# Side chains at the interface of a minibinder and a nitroreductase domain

The target is a nitroreductase domain-containing protein from Lactobacillaceae. Its site is a largely hydrophobic surface formed by helices and neighbouring strands and loops.

Target sequence: MILFGANHEKLWDIVGKRLKSEVPTKEAYQKTLEKINAFKSAFGTVMYYTDMDVVHRFENDFALYADNFAEWAEQAQGNAQFTVWTSLAENGIGANLQHYNPLIDDEVKEAFGIPDSWKLRAQMDFGSIEAPAGEKEFMSDEDRFKVLK

Starting binder, 71 residues: MIRIIREGDYLVFIFEDDDGREIDRVKQVKLSALLGDDGELTEDAVAELIRQLLRVAEAFNRYLLRLRLRQ

Here is the predicted structure of the unmutated complex.
């Protein structure tokens, strides 16, 4: 589901309102709203869903793999999100990946008429050329990768 | 096997079974081909780009599932 204009803004208004109970002070909430308003000012948002009826059909049809389909559906989400994100970046379109699910799921479902079987997995706001990433420190390759010869 | 070829403005993803038969095909157009003469981003162009990218990812995920279920 891809949101533009008023629907994109409505999403981030839902998120901003829902987060009020998740922060301890007015000052923390104002900082949270500044972040949410930055997302709201973007061009649009991709809403990533998994259809759990499809997952459950596979679990029933391939019982030997019944425990794998939920995990494979999550891996499929990673593949879709990375594919969109990297191609947007190649085209000079900045994006951010957000995980306000499951907090927003019920309100988003009511607001946009989301099918009961659809599970919200991520929100990707997009819309501008990002500033170049700052320098980052990473773990060494030997700390993260193993080569067996 | 997955073959990826360029056909004009399209990147074409061709998925083949073990016998070399085509079992799926998806294409993704470059963003510049979706824009008007002024080169301005539009909601329709970005939506079409993202939709094509999601179809590519879906085709790849179906191909992975096929490989897993054969074992």
């Amino acid at each position: 589901m891809i949101l533009f204009g008023a629907n994109h803004e409505k999403l981030w208004d839902i998120v901003g309102k829902r987060l009020k109970s998740e922060v301890p002070t007015k000052e923390a909430y104002q900082k949270t709203l500044e972040k949410i308003n930055a997302f709201k000012s973007a061009f649009g948002t991709v809403m990533y869903y998994t259809d759990m009826d499809v997952v459950h059909r596979f679990e029933n049809d391939f019982a030997l793999y019944a425990d794998n389909f939920a995990e494979w559906a999550e891996q499929a989400q990673g593949n879709a999100q990375f594919t969109v994100w990297t191609s947007l970046a190649e085209n000079g379109i900045g994006a951010n990946l957000q995980h306000y699910n499951p907090l927003i799921d019920d309100e988003v479902k009511e607001a946009f008429g989301i099918p009961d079987s659809w599970k919200l997995r991520a929100q990707m706001d997009f819309g501008s050329i990002e500033a170049p990433a700052g320098e980052k420190e990473f773990m060494s390759d030997e700390d993260r990768f193993k080569v067996l010869k | 096997m997955i073959r990826i070829i360029r056909e004009g403005d399209y990147l074409v993803f061709i998925f083949e079974d073990d016998d070399g038969r085509e079992i799926d095909r998806v294409k993704q157009v470059k963003l510049s081909a979706l824009l008007g003469d002024d080169g301005e981003l539009t909601e329709d162009a970005v939506a079409e780009l993202i939709r094509q990218l999601l179809r590519v990812a879906e085709a790849f995920n179906r191909y992975l599932l096929r490989l897993r279920l054969r074992q």

The binder lays a long helix across this site, from target Phe4 and Phe43, past Ala80 and Val84, to Tyr65, Phe69 and Trp72. All structures and binding outcomes here are computational estimates, and none has been measured. Each round mutates the parent sequence, the best design so far, and is compared with it.

## The binder's sheet and long helix

Round 1 changes binder leucine 11 to lysine, at a position in the second strand with no steady target contact. True or false: the variant is predicted to bind less tightly than the parent sequence?

Result: False; it is predicted to bind more tightly, and Lys11 is kept. The lysine makes no steady contact either, so the contacts do not explain the gain.

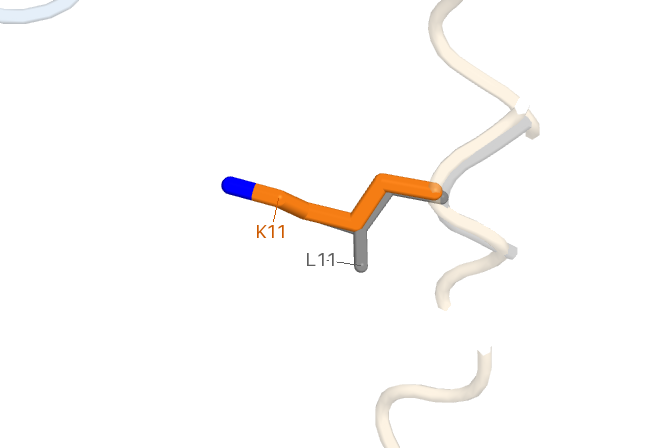
Leucine 11 to lysine, with no target residue near enough to draw; close-ups show old side chains in gray, new ones in orange and target residues in blue. Each close-up shows one of several predicted models, with close polar atoms joined by dashes; the text counts only contacts that most of the models share.

Round 2 changes binder arginine 68 to glutamate. Near the helix's end, the arginine rests against target Trp72 and hydrogen-bonds to Gln75. Is the target expected to be bound more firmly?

Result: No, less firmly in the model, and Arg68 stays. Glutamate still meets target Trp72 but loses the hydrogen bond, probably because it is shorter and cannot donate one as arginine does.

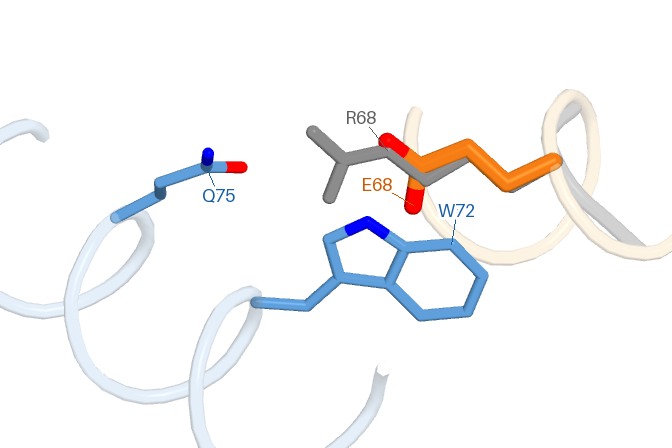
Arginine 68 to glutamate, with target Trp72 and Gln75.

Round 3 changes binder alanine 57 to methionine and leucine 69 to tryptophan. The mid-helix alanine touches target Ala80 and Thr83; the leucine meets target Phe62, Tyr65 and Phe69. Going by predicted binding, would you regret ordering this pair?

Result: Probably; predicted binding gets far worse, and both are dropped. The binder cannot be placed reliably on the target. Either larger side chain may crowd the interface.

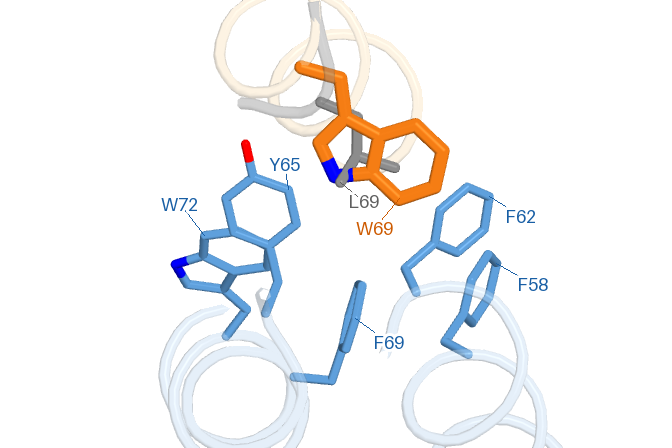
Leucine 69 to tryptophan, with target Phe58, Phe62, Tyr65, Phe69 and Trp72.

Round 4 changes binder leucine 41 to valine and alanine 57 to leucine. Leu41, in a loop, lies against target Phe43 and Ile93, while the alanine faces target Ala80 and Thr83. Does the pair reduce predicted affinity?

Result: Yes, predicted affinity falls sharply, and neither is kept. Val41 only grazes its partners, Leu57 adds target Asn79, and binder Val46 and Ile50 lose some packing. A bulky residue at 57 may lever the helix away, though this round cannot separate the two mutations.

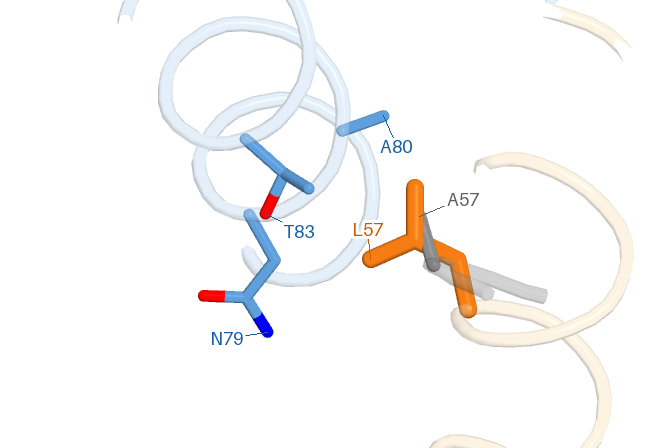
Alanine 57 to leucine, with target Asn79, Ala80 and Thr83.

Round 5 changes binder valine 46 to glutamine. Early in the helix, the valine sits against target Phe43 and Phe126. Is the modelled binder likely to be stickier?

Result: No, it is predicted to be far less sticky, and the mutation is discarded. No dependable bound structure emerges. A polar amide probably suits these aromatic rings poorly, since it would shed water without gaining good hydrogen-bond partners.

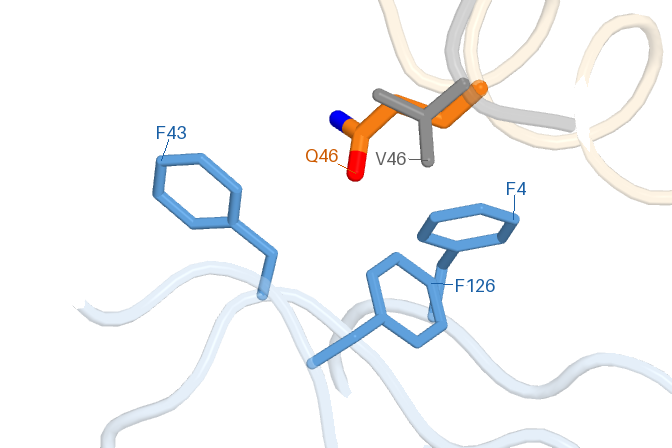
Valine 46 to glutamine, with target Phe4, Phe43 and Phe126.

## Polar and nonpolar contacts along the helix

Round 6 changes binder glutamate 43 to tyrosine and leucine 54 to tyrosine. The glutamate, at the helix's start, touches target Phe4 and Phe43; the leucine touches target Val84. True or false: the variant is predicted to bind less tightly?

Result: True, predicted binding weakens, and the parent sequence stands. Binder Tyr43 keeps the same partners, but Tyr54 shifts to target Ala80, and binder Ile50 also loses target Val84. The ring at 54 may fit poorly, although neither mutation is tested alone.

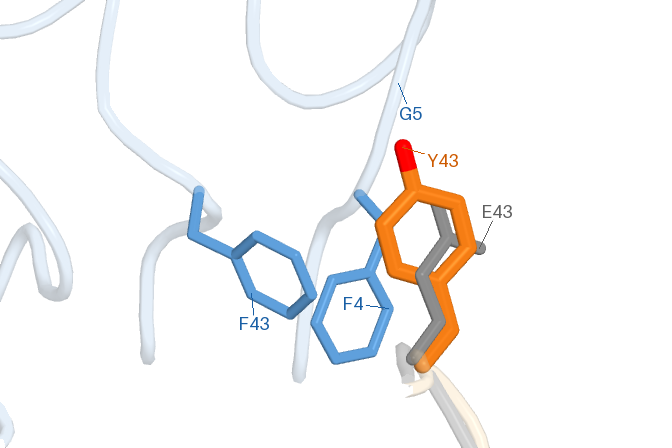
Glutamate 43 to tyrosine, with target Phe4, Gly5 and Phe43.

Round 7 changes binder leucine 31 to glutamate and asparagine 61 to aspartate. The loop leucine touches target Asn91. The helix asparagine nestles against target Ala76, hydrogen-bonding to its backbone and to Asn79. Does the model leave the target bound more firmly?

Result: No, it predicts a looser hold, so neither is kept. Glu31 still touches target Asn91, but Asp61 loses the backbone bond, and binder Ala57 loses target Thr83. Aspartate cannot donate a hydrogen bond to a backbone carbonyl, which plausibly contributes.

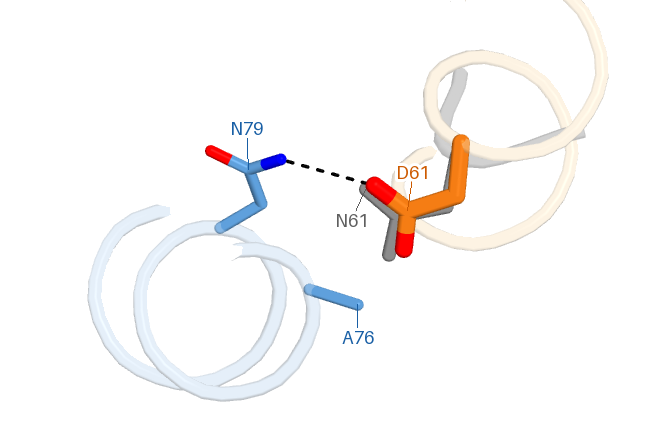
Asparagine 61 to aspartate, with target Ala76 and Asn79.

Round 8 changes binder isoleucine 50 to methionine and arginine 68 to lysine. The isoleucine sits among target Ile2, Val46, Val84 and Phe126; the arginine engages target Trp72 and Gln75. Would the prediction make you regret ordering them?

Result: Probably; computed binding gets worse, and both are dropped. Both new residues retain the old contacts, and Met50 adds target Leu88. Elsewhere some contacts form, but binder Leu54 loses target Val84 and binder Leu65 loses target Phe69. The helix may sit differently, though the contacts give no clear cause.

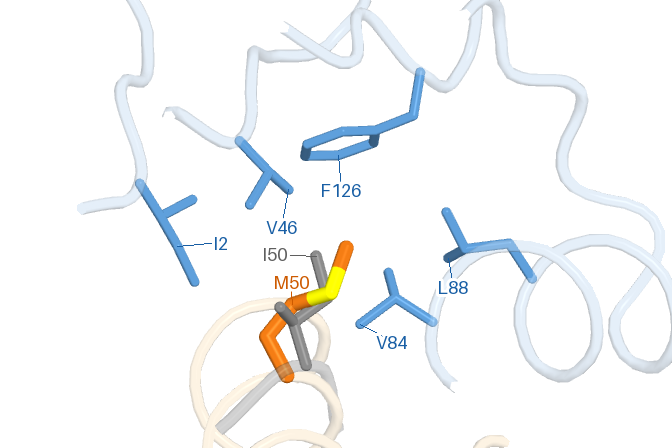
Isoleucine 50 to methionine, with target Ile2, Val46, Val84, Leu88 and Phe126.

## The aromatic patches at either end

Round 9 changes binder valine 46 to methionine, where the valine meets target Phe43 and Phe126. Does this reduce the modelled affinity?

Result: No, modelled affinity increases, and Met46 joins the parent sequence. It keeps both partners and reaches target Phe4 and Ile93, although binder Ile50 loses target Val84. Methionine probably fills this pocket more fully than valine, without glutamine's polarity.

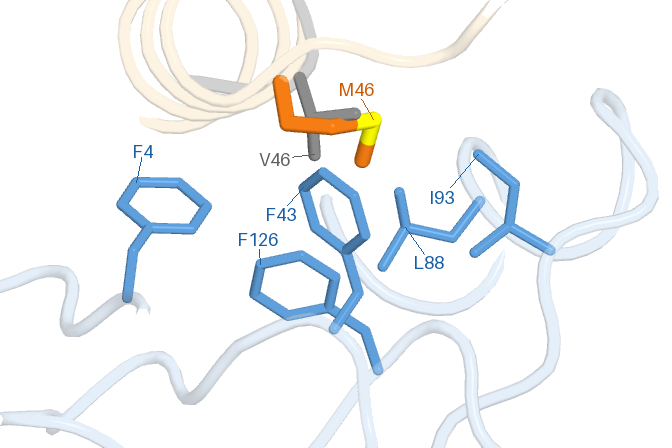
Valine 46 to methionine, with target Phe4, Phe43, Leu88, Ile93 and Phe126.

Round 10 changes binder alanine 47 to serine and leucine 69 to asparagine. The alanine touches target Phe4; the leucine, at the helix's other end, touches target Phe62, Tyr65 and Phe69. Is a stickier binder expected?

Result: No, a less sticky one is predicted, and neither mutation stays. Ser47 only brushes target Ile2 and Phe4, Asn69 only brushes target Tyr65 and Trp72, and binder Leu65 loses target Phe69. Both mutations put polar groups against hydrophobic surfaces, so either could be responsible.

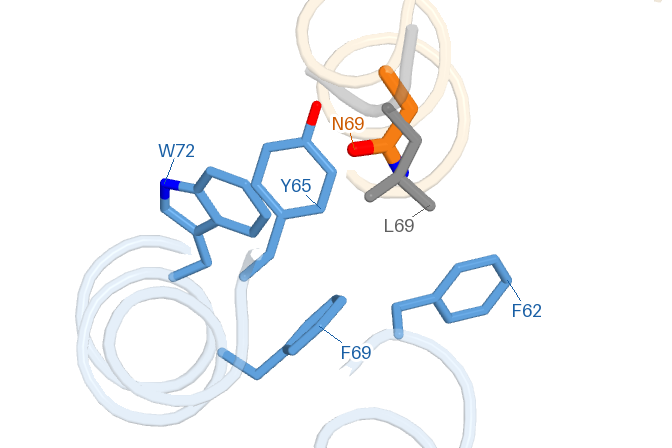
Leucine 69 to asparagine, with target Phe62, Tyr65, Phe69 and Trp72.

Round 11 changes binder leucine 65 to methionine. Late in the helix, the leucine lies against target Phe58, Phe69 and Trp72. True or false: the variant is computed to bind less tightly?

Result: False; computed binding is roughly equal, and Leu65 stays. Methionine loses target Phe58 but holds the other rings, suggesting some tolerance for a similarly sized hydrophobic residue.

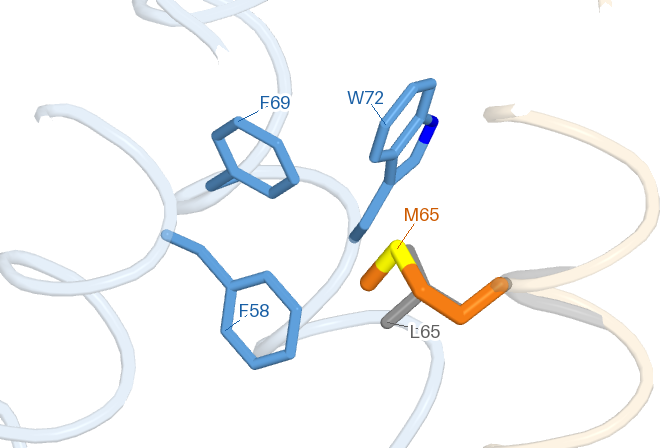
Leucine 65 to methionine, with target Phe58, Phe69 and Trp72.

Round 12 changes binder alanine 47 to methionine and alanine 57 to glutamine. The first alanine touches target Phe4, the second target Ala80 and Thr83. Is the target predicted to be held more firmly?

Result: No, far less firmly by prediction, and both are discarded. The model finds no trustworthy arrangement of the complex. Long side chains may not fit where a methyl group already reaches the target, but the blame cannot be divided.

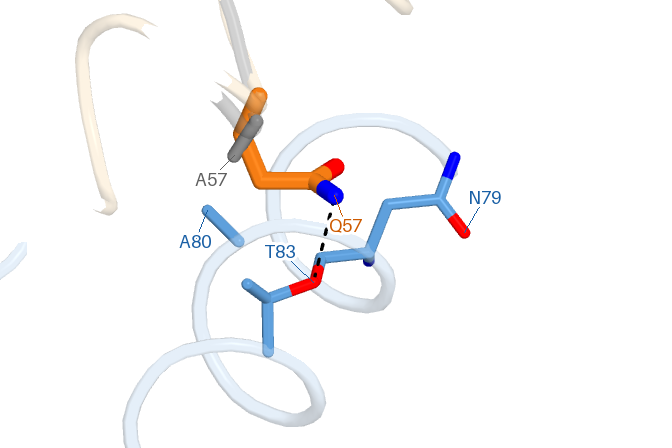
Alanine 57 to glutamine, with target Asn79, Ala80 and Thr83.

## The middle of the helix and its flank

Round 13 changes binder isoleucine 5 to lysine and leucine 49 to tyrosine. Ile5, in the first strand, has no steady target contact; Leu49, in the helix, just grazes target Leu88. On predicted binding, is this an order you would regret?

Result: No, predicted binding improves, and both are carried forward. Tyr49 hydrogen-bonds to target Asn91, while Lys5 makes no lasting contact. Tyrosine's reach and hydroxyl offer a plausible reason, but a contribution from Lys5 cannot be excluded.

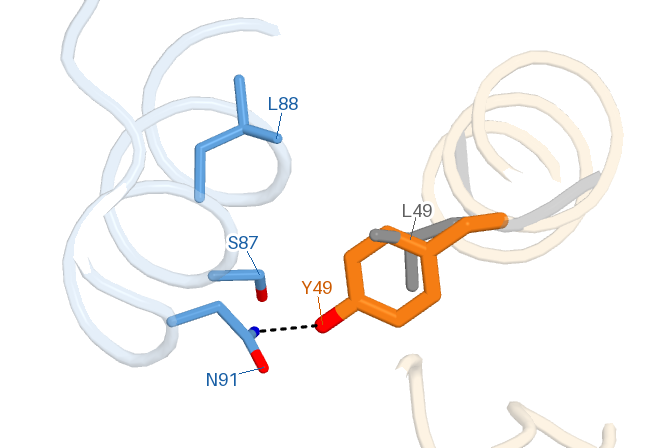
Leucine 49 to tyrosine, with target Ser87, Leu88 and Asn91.

Round 14 changes binder leucine 53 to alanine and leucine 67 to glutamine, both in the helix. Leu53 contacts target Thr83, Val84 and Ser87; Leu67 has no steady target partner. Does the pair reduce computed affinity?

Result: No, computed affinity increases, and both are kept. Ala53 touches only target Val84, and Gln67 still has no steady partner. Binder Lys11 gains a salt bridge with target Glu90, binder Gln28 hydrogen-bonds to target Ser87, and binder Tyr49 bonds to that serine's backbone. Less bulk at 53 may let these groups approach, though its effect is not isolated.

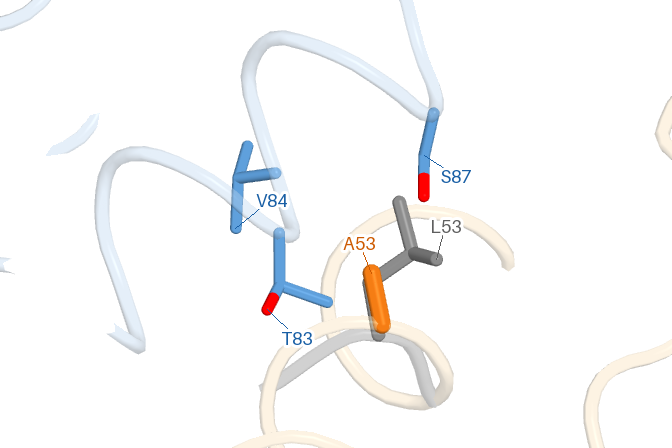
Leucine 53 to alanine, with target Thr83, Val84 and Ser87.

Round 15 changes binder alanine 57 to asparagine, where the alanine rests on target Ala80 and Thr83. Is this likely to make the modelled binder stickier?

Result: No, it is predicted to be less sticky, and Ala57 stays. Asparagine adds contact with target Asn79 and a hydrogen bond to the Ala80 backbone. However, binder Val56 loses target Thr83, binder Asn61 loses its backbone bond to target Ala76, and binder Leu65 loses target Phe69. Space here seems tight, consistent with every larger residue tried at 57.

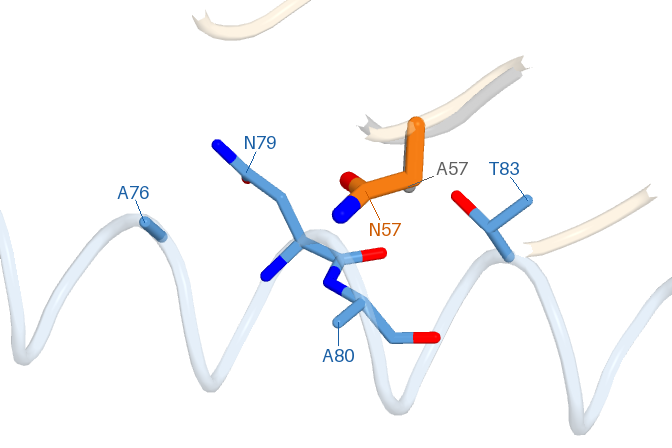
Alanine 57 to asparagine, with target Ala76, Asn79, Ala80 and Thr83.

## The helix's first turns and the preceding loop

Round 16 changes binder leucine 41 to proline, where the leucine contacts target Phe43 and Ile93. True or false: the variant is expected to bind less tightly?

Result: False; predicted binding is about the same, and Leu41 stays. Proline only skims target Phe43, so this loop's packing appears dispensable. That points toward Leu57 as the likelier problem in round 4.

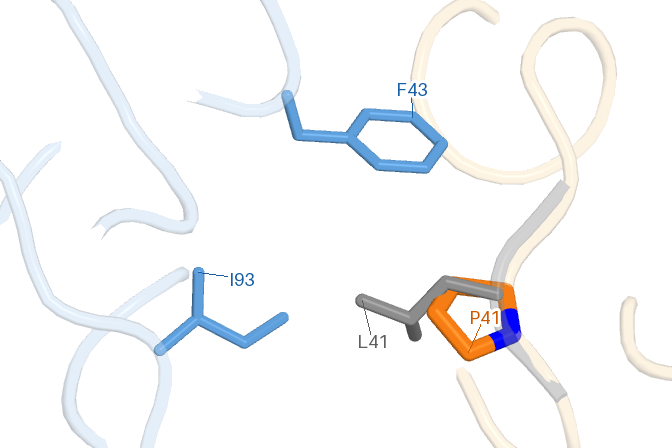
Leucine 41 to proline, with target Phe43 and Ile93.

Round 17 changes binder methionine 46 to isoleucine. The methionine touches target Phe4, Phe43, Ile93 and Phe126. Does the target end up bound more firmly in the model?

Result: No, about as firmly in the model, and Met46 stays. Isoleucine trades target Ile93 for Leu88; binder Tyr49 gains packing against target Asn91, and binder Leu41 loses target Ile93. The pocket seems to accept either hydrophobic shape.

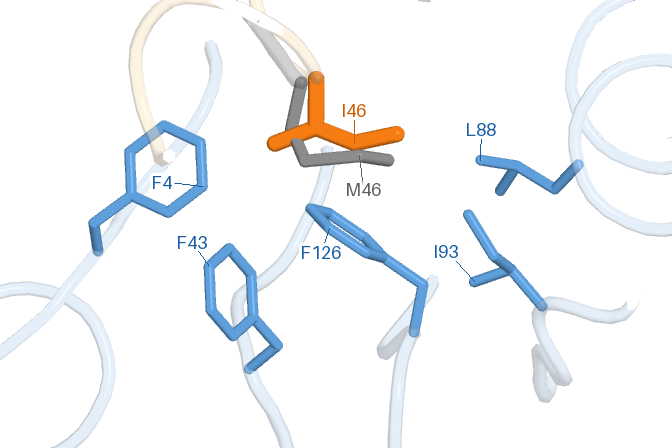
Methionine 46 to isoleucine, with target Phe4, Phe43, Leu88, Ile93 and Phe126.

Round 18 changes binder isoleucine 50 to asparagine and arginine 68 to valine. The isoleucine is surrounded by target Ile2, Val46, Val84, Leu88 and Phe126; the arginine meets target Trp72 and Gln75. Judging by the prediction, would you regret this order?

Result: Probably; predicted binding is far worse, and neither is kept. The binder's placement becomes uncertain. Asparagine would bury a polar group in a hydrophobic pocket, and valine's side chain cannot hydrogen-bond to target Gln75, so both may contribute.

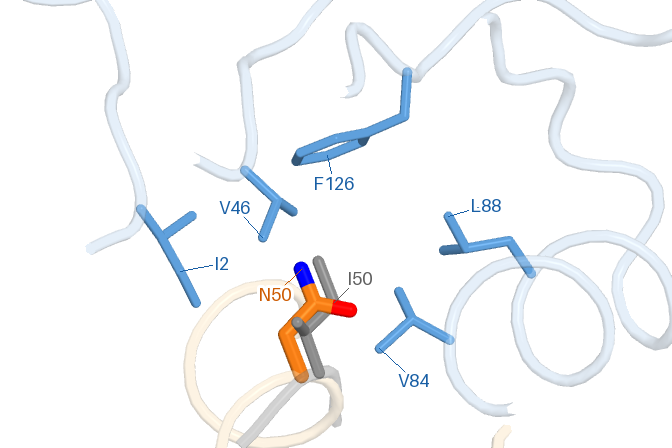
Isoleucine 50 to asparagine, laid onto the parent's pose, with target Ile2, Val46, Val84, Leu88 and Phe126.

## The whole interface

The best design comes from round 14 and is predicted to bind far better than the start. It carries the new residues Lys5, Lys11, Met46, Tyr49, Ala53 and Gln67.

Final sequence: MIRIKREGDYKVFIFEDDDGREIDRVKQVKLSALLGDDGELTEDAMAEYIRQALRVAEAFNRYLLRQRLRQ

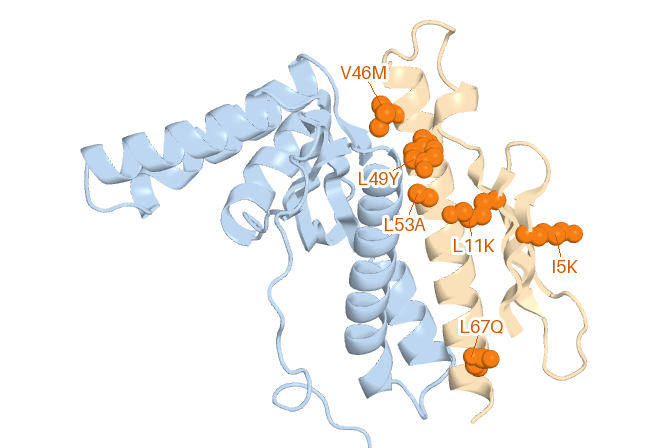
The final complex, with the target pale blue, the binder pale orange and side chains that differ from the start as orange spheres.

The predictions favor a helix with hydrophobic anchors at both ends. At one end, methionine or isoleucine at binder position 46 joins Ile50 in the pocket around target Phe43 and Phe126. At the other, leucine or methionine at 65 joins Leu69 against the target's aromatic cluster. Between them, the favored binder stays small, with alanine at 57 and, on evidence from paired mutations only, at 47 and 53.

The favored polar contacts run from binder Asn61 to target Ala76 and Asn79, from binder Arg68 to target Gln75, and from binder Lys11, Gln28 and Tyr49 to the target's Ser87, Glu90 and Asn91 patch.

The predictions argue against added bulk at binder position 57, glutamine at 46 and glutamate at 68. Less certainly, since these come in pairs, they also discourage polar residues at 47, 50 and 69, large rings at 54 and 69, and aspartate at 61.